# Mutating an antibody Fv against ribosomal protein uL24

The target is large ribosomal subunit protein uL24: MAARKAHKLHVKQGDSVQVIAGQDKGKVGQVQRALPQERKVVVEGVNVKTKHRKPQQQGESGQIQTFEAPIDSSNVMLYSNQYACASRIAHTYAEDGRKVRMLKKTGEILD

The starting Fv, numbered sequentially along each chain: VH: QVQLVQSGAEVKKPGSSVKVSCKASGGSFNLAFFHWVRQAPGQGLEWIGRILVLLDSTNYNQKFKGRATITADKSTSTAYMELSSLRSEDTAVYYCARVIPTRTSADEYWGQGTLVTVSS VL: QIQLTQSPSSLSASVGDRVTITCSASSSNDNLYWYQQKPGKAPKAWIYYATNLSSGVPSRFSGSGSGTDYTLTISSLQPEDFATYYCQQEDVEGATFGGGTKVEIK

Computed backbone of the complex, before any changes:
């Protein structure tokens, strides 16, 4: 049995991204985790879910807990903090021959 | 090491054009912006425009209203700036600068400058 | 179009003085640079992204500010700091230099 292939994602952990589709369209956040097997990403402040747990015993505090659920990686675009804009990427080569990502709008090298 | 060598000084008559070259060695030519900046005698720095070589994407200072044309030749690793309809006010030292921005840095290198004198 | 107002246009100070140069921008972004230029020489990148010293810049230099108001500070002026300092800001449409501040040492 061949192992399930991971998808290549245009974004990586640590990237700043803007949501371009879905409920959170327009939000900007940092990629906290990339999930290539599922073609998903977890983005800070995006797709935030809440859990409400009532105290069931005397002395327990009720709490509101939040967490970011994954979203489809196709719903995000790289974001330049310096230029305050979203941008598509181009691939090119660094001086040492590594393939790198460049923001088309700003020329910034991401890798 | 990155080096930028510009073409030599020029004396031009009003109404003519000048094309200044900026030959780059070392580093990646295709990843870079090449900016053109001028400085009239005793005056400050004035941005003319830039080209992002990989994408052949240009931006210009509106002051030059189509008088400036910035190009790059990948086969010779040379950037060019042409300024047309020259006037005496265009007398200046013209600089090229190479910049490769990243998220955390923007190291840059400057050419030696090219004096363009416009006189009748 | 970015507008930059740099102040003062010139100053004269003694070795050891604290010197502050300001740059006020018409648009808010941190893509702001400082350059040092000595007579007859090309400018040198001095501070990038508002606060980061370029390679080889002495630690007595610092950049600060965000949004529209930026400063370059020399904590203890040295004779080699005689120069003109320029701010520059850029966006996706282009760039603009400030008018410059000439620093003269008494």
């Amino acid at each position: 049995m061949a192992a399930r292939k991971a998808h290549k994602l245009h974004v990586k952990q640590g990237d700043s991204v803007q949501v371009i589709a879905g409920q959170d369209k327009g939000k900007v956040g940092q990629v906290q985790r990339a999930l290539p097997q599922e073609r998903k990403v977890v983005v800070e402040g995006v797709n935030v879910k809440t859990k409400h747990r009532k105290p069931q015993q005397q002395g327990e505090s009720g709490q509101i807990q939040t967490f970011e659920a994954p979203i489809d990686s196709s719903n995000v675009m790289l974001y330049s903090n310096q230029y305050a804009c979203a941008s598509r990427i181009a691939h090119t080569y660094a001086e040492d021959g590594r393939k790198v990502r460049m923001l088309k709008k700003t020329g910034e090298i991401l890798d | 090491q990155v080096q930028l060598v510009q073409s030599g000084a020029e004396v031009k008559k009003p109404g003519s054009s000048v094309k200044v070259s900026c030959k780059a060695s070392g580093g990646s030519f295709n990843l870079a912006f090449f900016h053109w900046v001028r400085q009239a005698p005793g005056q400050g720095l004035e941005w003319i425009g830039r080209i992002l070589v990989l994408l052949d994407s240009t931006n210009y200072n509106q002051k030059f209203k189509g008088r400036a044309t910035i190009t790059a030749d990948k086969s010779t690793s040379t950037a060019y700036m042409e300024l047309s309809s020259l006037r005496s006010e265009d007398t200046a030292v013209y600089y090229c600068a190479r910049v490769i921005p990243t998220r955390t840095s923007a190291d840059e290198y400057w050419g030696q400058g090219t004096l363009v004198t416009v006189s009748s | 179009q970015i507008q930059l107002t740099q102040s003062p246009s010139s100053l004269s100070a003694s070795v050891g003085d604290r010197v502050t140069i300001t740059c006020s921008a018409s648009s808010s972004n941190d893509n702001l640079y400082w350059y040092q230029q000595k007579p007859g020489k090309a400018p040198k990148a001095w501070i990038y992204y508002a606060t980061n010293l370029s390679s080889g810049v002495p630690s007595r230099f610092s950049g600060s500010g965000s949004g529209t108001d930026y400063t370059l500070t020399i904590s203890s002026l040295q004779p080699e700091d005689f120069a003109t300092y320029y701010c520059q800001q850029e966006d996706v449409e282009g760039a603009t230099f400030g008018g410059g501040t000439k620093v003269e040492i008494k």

Nothing here is measured: every structure and outcome comes from a computer prediction.

## Heavy Pro101Gly

Heavy Pro101, in CDR-H3, rests against target Glu108 and shares a backbone hydrogen bond with target Ile109. Is binding preserved with glycine?

No, predicted binding drops sharply from the starting design, and no reliable pose emerges. Glycine probably gives up side-chain packing while loosening the loop.

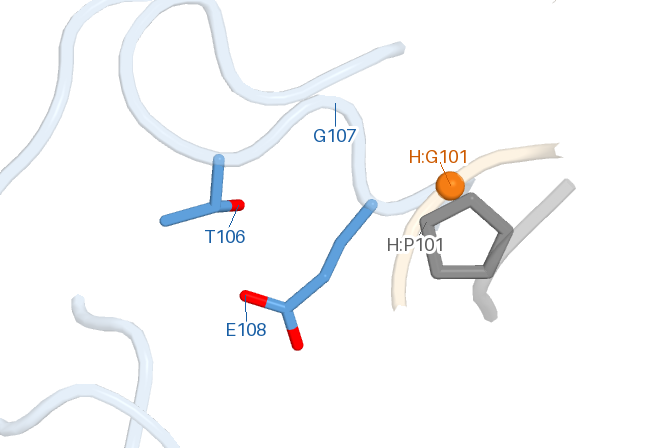
Heavy Pro101Gly near target Thr106, Gly107 and Glu108, with the old side chain gray, the new orange and the target blue. Dashes in these pictures mark polar contacts in a single prediction; the text follows the consensus of the predictions, so the two can differ.

## Heavy Leu31Glu

Heavy Leu31, in CDR-H1, leans on target Thr92. If it became glutamate, would binding suffer?

Yes, it is predicted to suffer badly, and the Fv's placement becomes uncertain. Partly burying a charge where leucine sat may be costly.

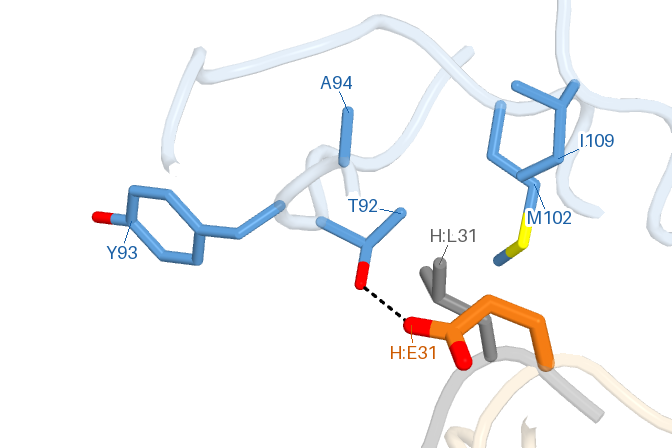
Heavy Leu31Glu with target Thr92, Met102 and Ile109.

## Heavy Ser28Lys

Heavy Ser28, also in CDR-H1, hydrogen-bonds through its backbone to target Glu95. Is lysine bad news for binding?

Yes, modelled binding falls steeply, leaving no trustworthy pose. The contacts don't explain this, since lysine offers the same backbone and a charge that should suit glutamate.

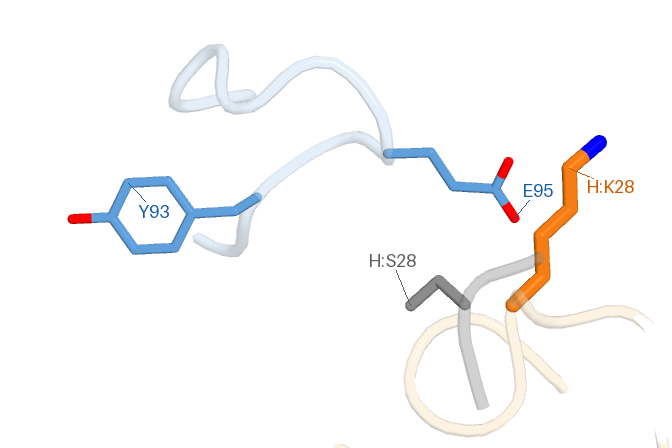
Heavy Ser28Lys beside target Tyr93 and Glu95.

## Light Glu90Trp

Light Glu90, in CDR-L3, both hydrogen-bonds to and packs against target Tyr83. Is tryptophan favourable or unfavourable?

Strongly unfavourable in the prediction, with no settled binding position. The carboxylate's hydrogen bond is presumably missed, and the large ring may not fit.

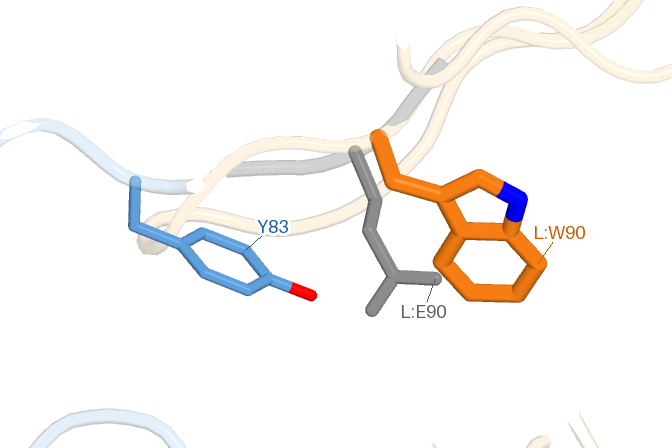
Light Glu90Trp next to target Tyr83.

## Light Val92Tyr

Light Val92, in the same loop, also touches target Tyr83. Does a tyrosine variant retain, exceed or fall short of the starting design's binding?

It is predicted to fall far short, and the complex is too uncertain to read. An aromatic ring may be too bulky here.

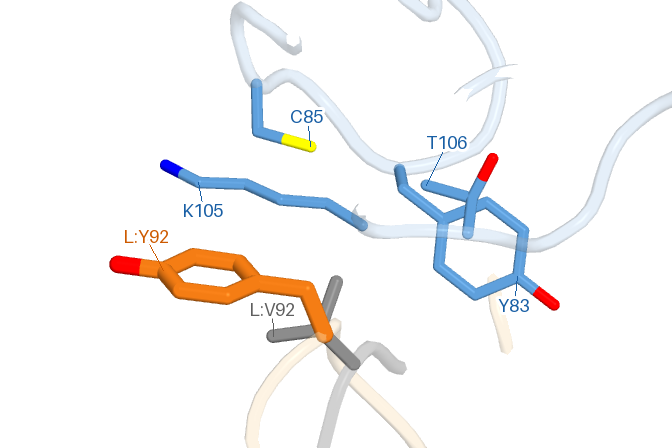
Light Val92Tyr among target Tyr83, Cys85, Lys105 and Thr106.

## Heavy Ser57Lys

Heavy Ser57, in CDR-H2, makes no consistent contact with the target. Is lysine an improvement or a regression?

A predicted improvement, and this design becomes the current lead. Heavy Lys57 hydrogen-bonds to the backbone of target Lys105, while light Asn31 loses its hydrogen bond to target Tyr83. The longer side chain probably reaches a carbonyl that serine cannot.

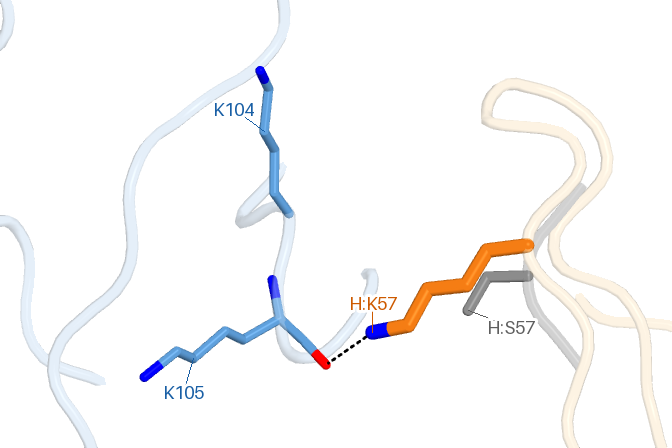
Heavy Ser57Lys beside target Lys104 and Lys105.

## Heavy Arg103Ser

Heavy Arg103, in CDR-H3, forms a salt bridge with target Asp15 and lies against target Leu110, though close to the like charge of target Arg101. Does binding survive a change to serine?

No, computed binding is far below the current lead's, with no dependable pose. Losing the salt bridge and packing apparently outweighs any relief from repulsion.

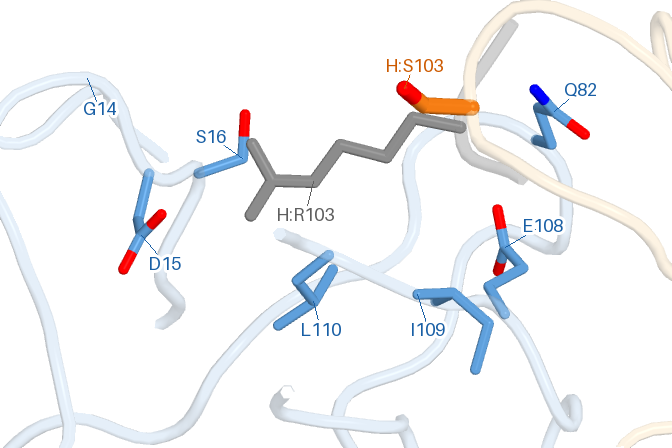
Heavy Arg103Ser with target Asp15, Glu108 and Leu110.

## Heavy Leu31Glu on the Ser57Lys background

In the current lead, heavy Leu31 still rests on target Thr92. Would glutamate hurt binding in this setting?

Yes, predicted binding declines. Heavy Glu31 keeps the packing and adds a hydrogen bond to target Thr92, but heavy Leu54 loses contact with that threonine. The new bond may not repay the cost of stripping water from a charge.

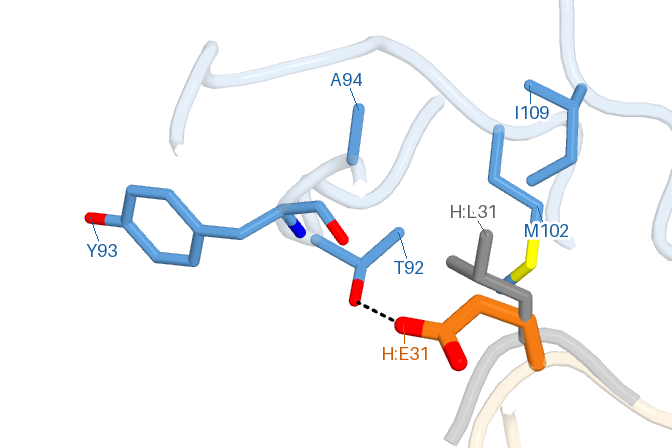
Heavy Leu31Glu near target Thr92, Tyr93, Ala94 and Ile109.

## Light Asn31Phe

Light Asn31, in CDR-L1, sits against target Gln82 and Tyr83. Does phenylalanine spell trouble?

Yes, expected binding is much weaker than the current lead's, and the Fv cannot be placed with confidence. This target loop may accommodate a small amide better than a bulky nonpolar ring.

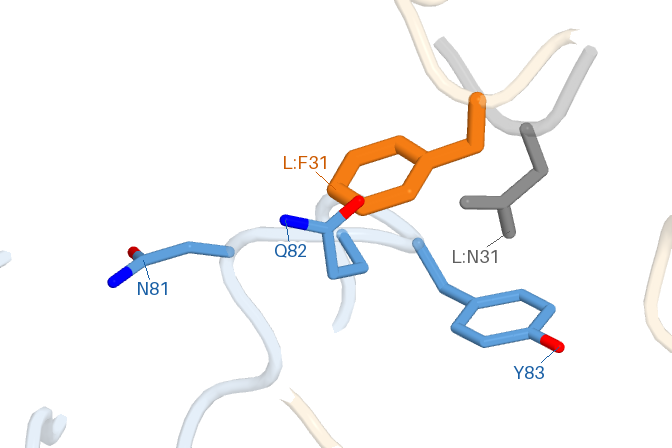
Light Asn31Phe, laid onto the earlier design's pose, with target Asn81, Gln82 and Tyr83.

## Light Glu90Phe

Light Glu90 retains its hydrogen bond and packing with target Tyr83 in the current lead. Is phenylalanine favourable or unfavourable?

Very unfavourable, as modelled, and again there is no clear pose. Both aromatic replacements fare poorly, suggesting that ring contact cannot substitute for glutamate's polar fit.

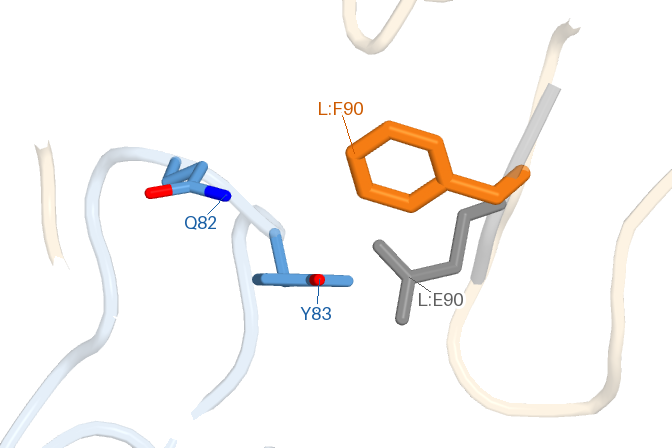
Light Glu90Phe beside target Gln82 and Tyr83.

## Heavy Arg103Ala

This mutation trims the heavy-chain arginine that meets target Asp15 and Leu110 to a methyl group. Does the design match, exceed or fall short of the current lead?

Its predicted binding falls well short, without a convincing pose. Serine and alanine both point to a need for arginine's charge, its reach, or both.

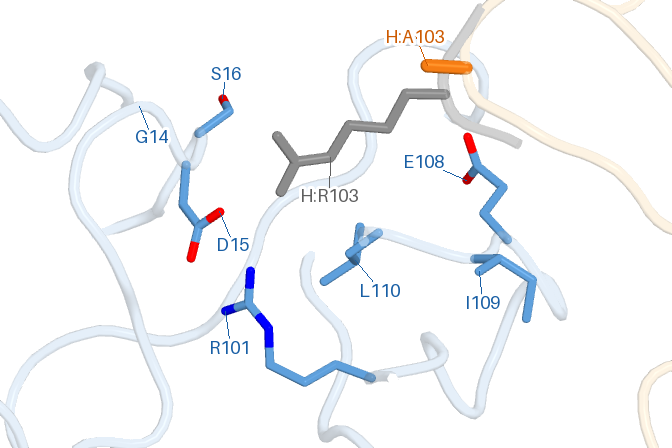
Heavy Arg103Ala with target Asp15, Arg101 and Leu110.

## Heavy Leu31Thr

Here heavy Leu31, the partner of target Thr92, becomes a smaller, uncharged threonine. Is that an improvement or a regression on the current lead?

A predicted regression. Heavy Thr31 still touches target Thr92. Elsewhere, heavy Leu55 gains contact with target Met102, and light Glu90 stops packing against target Tyr83. Taken with glutamate, this suggests that leucine's hydrophobic bulk matters.

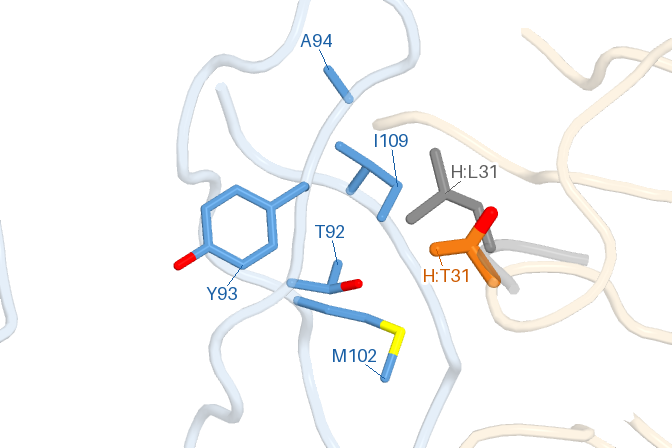
Heavy Leu31Thr near target Thr92, Met102 and Ile109.

## Light Val92Ile

In the current lead, light Val92 contacts target Tyr83 and Lys105. Is binding preserved with isoleucine, just one carbon larger?

No, modelled binding is reduced. Light Ile92 keeps target Tyr83 but loses Lys105, although the backbone of light Asp30 gains a hydrogen bond to target Gln82. As with tyrosine, extra bulk may disturb a close fit.

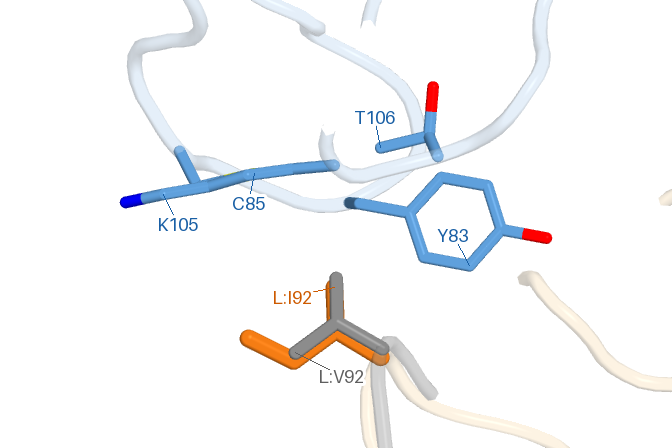
Light Val92Ile among target Tyr83, Cys85, Lys105 and Thr106.

## Heavy Leu52Val

Heavy Leu52, in CDR-H2, packs against Met102 on a target strand. If it were shortened to valine, would binding suffer?

Yes, it is computed to be weaker than the current lead's. Heavy Val52 only grazes target Thr106 and Gly107. Packing also disappears between heavy Phe33 and target Thr106, heavy Leu55 and target Lys104, and light Asn31 and target Tyr83. Valine seems too short to reach the methionine, which may unsettle the wider interface.

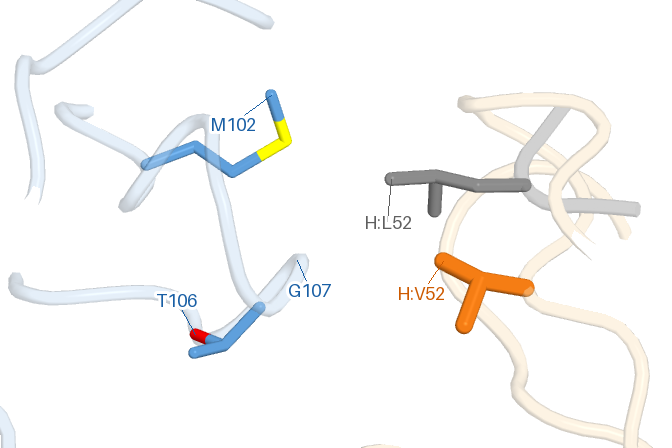
Heavy Leu52Val with target Met102, Thr106 and Gly107.

## Light Asp30Lys

Light Asp30, in CDR-L1, only brushes target Gln82. Is reversing its charge with lysine bad news?

No, it's good news: predicted binding rises greatly, and this design, which keeps heavy Ser57Lys, becomes the current lead. Light Lys30 makes equally slight contact with target Gln82, so direct contacts don't explain the gain. Longer-range electrostatics is one possibility.

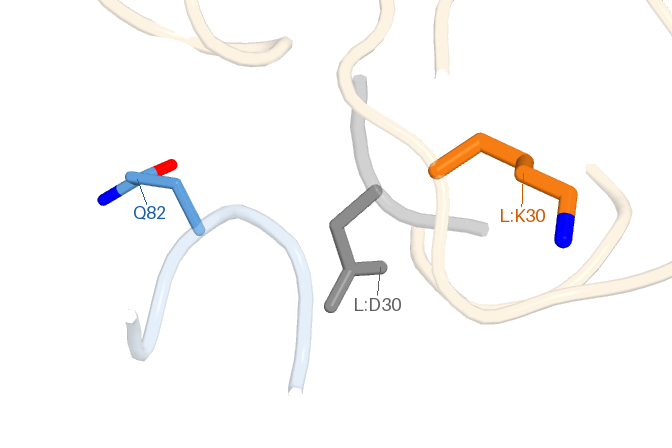
Light Asp30Lys next to target Gln82.

## Heavy Pro101Gln

Heavy Pro101 still lies against target Glu108, its backbone bonded to that of target Ile109. Is glutamine favourable or unfavourable?

Favourable: predicted binding improves on the current lead, and the mutation is kept. Heavy Gln101 preserves both contacts and adds a hydrogen bond to target Tyr83, while heavy Gly27 loses its backbone bond to target Glu95. Proline's ring therefore seems dispensable. Unlike glycine, glutamine can maintain the packing, and its extra bond probably supplies the gain.

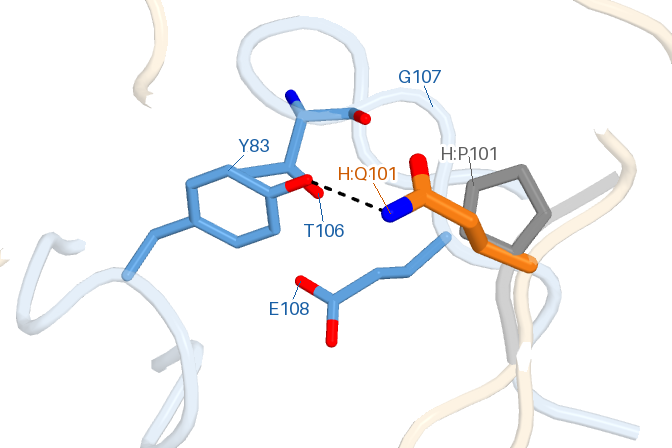
Heavy Pro101Gln with target Tyr83, Thr106, Gly107 and Glu108.

## Heavy Ser57Lys + light Asp30Lys + heavy Pro101Gln

The best design in the series carries these three mutations. Its interface is confidently modelled, and its predicted binding is far better than the starting design's.

Its sequence: VH: QVQLVQSGAEVKKPGSSVKVSCKASGGSFNLAFFHWVRQAPGQGLEWIGRILVLLDKTNYNQKFKGRATITADKSTSTAYMELSSLRSEDTAVYYCARVIQTRTSADEYWGQGTLVTVSS VL: QIQLTQSPSSLSASVGDRVTITCSASSSNKNLYWYQQKPGKAPKAWIYYATNLSSGVPSRFSGSGSGTDYTLTISSLQPEDFATYYCQQEDVEGATFGGGTKVEIK

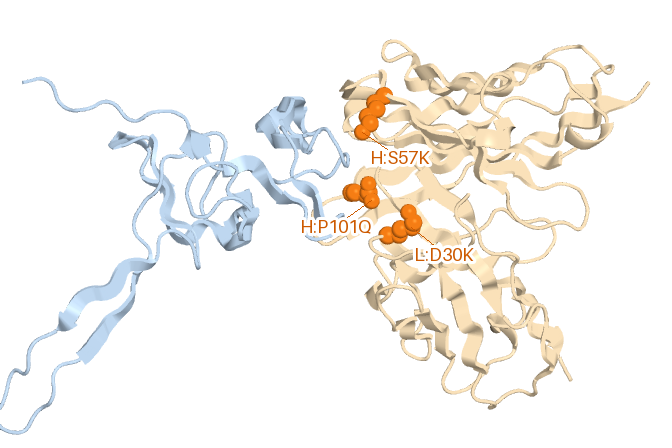
The whole final complex, with the target pale blue, the Fv pale orange and the mutated side chains as orange spheres.

## What uL24 wants from a binder

On the heavy chain, the predictions favour hydrophobic side chains over the target's strands and adjoining loop. Leucines at 31, 52 and 54 cover the patch around target Thr92 and Met102, with heavy Phe33 on target Thr106 and Gly107 and heavy Leu55 on target Lys104. Around them, long polar side chains do well: heavy Lys57 reaches the backbone of target Lys105, heavy Gln101 links target Tyr83, Glu108 and Ile109, and heavy Arg103 pairs with target Asp15.

On the light chain, they favour the modestly sized Asn31, Glu90 and Val92 around target Tyr83, with light Tyr49 against target Gln82. Lysine is preferred to aspartate at light 30.

They disfavour aromatic rings at light 31, 90 and 92, and even isoleucine at light 92. They also penalise polar replacements at heavy 31 and smaller residues at heavy 52, 101 and 103. Added positive charge depends on its location: lysine is predicted to help at heavy 57 and light 30, but to do considerable harm at heavy 28.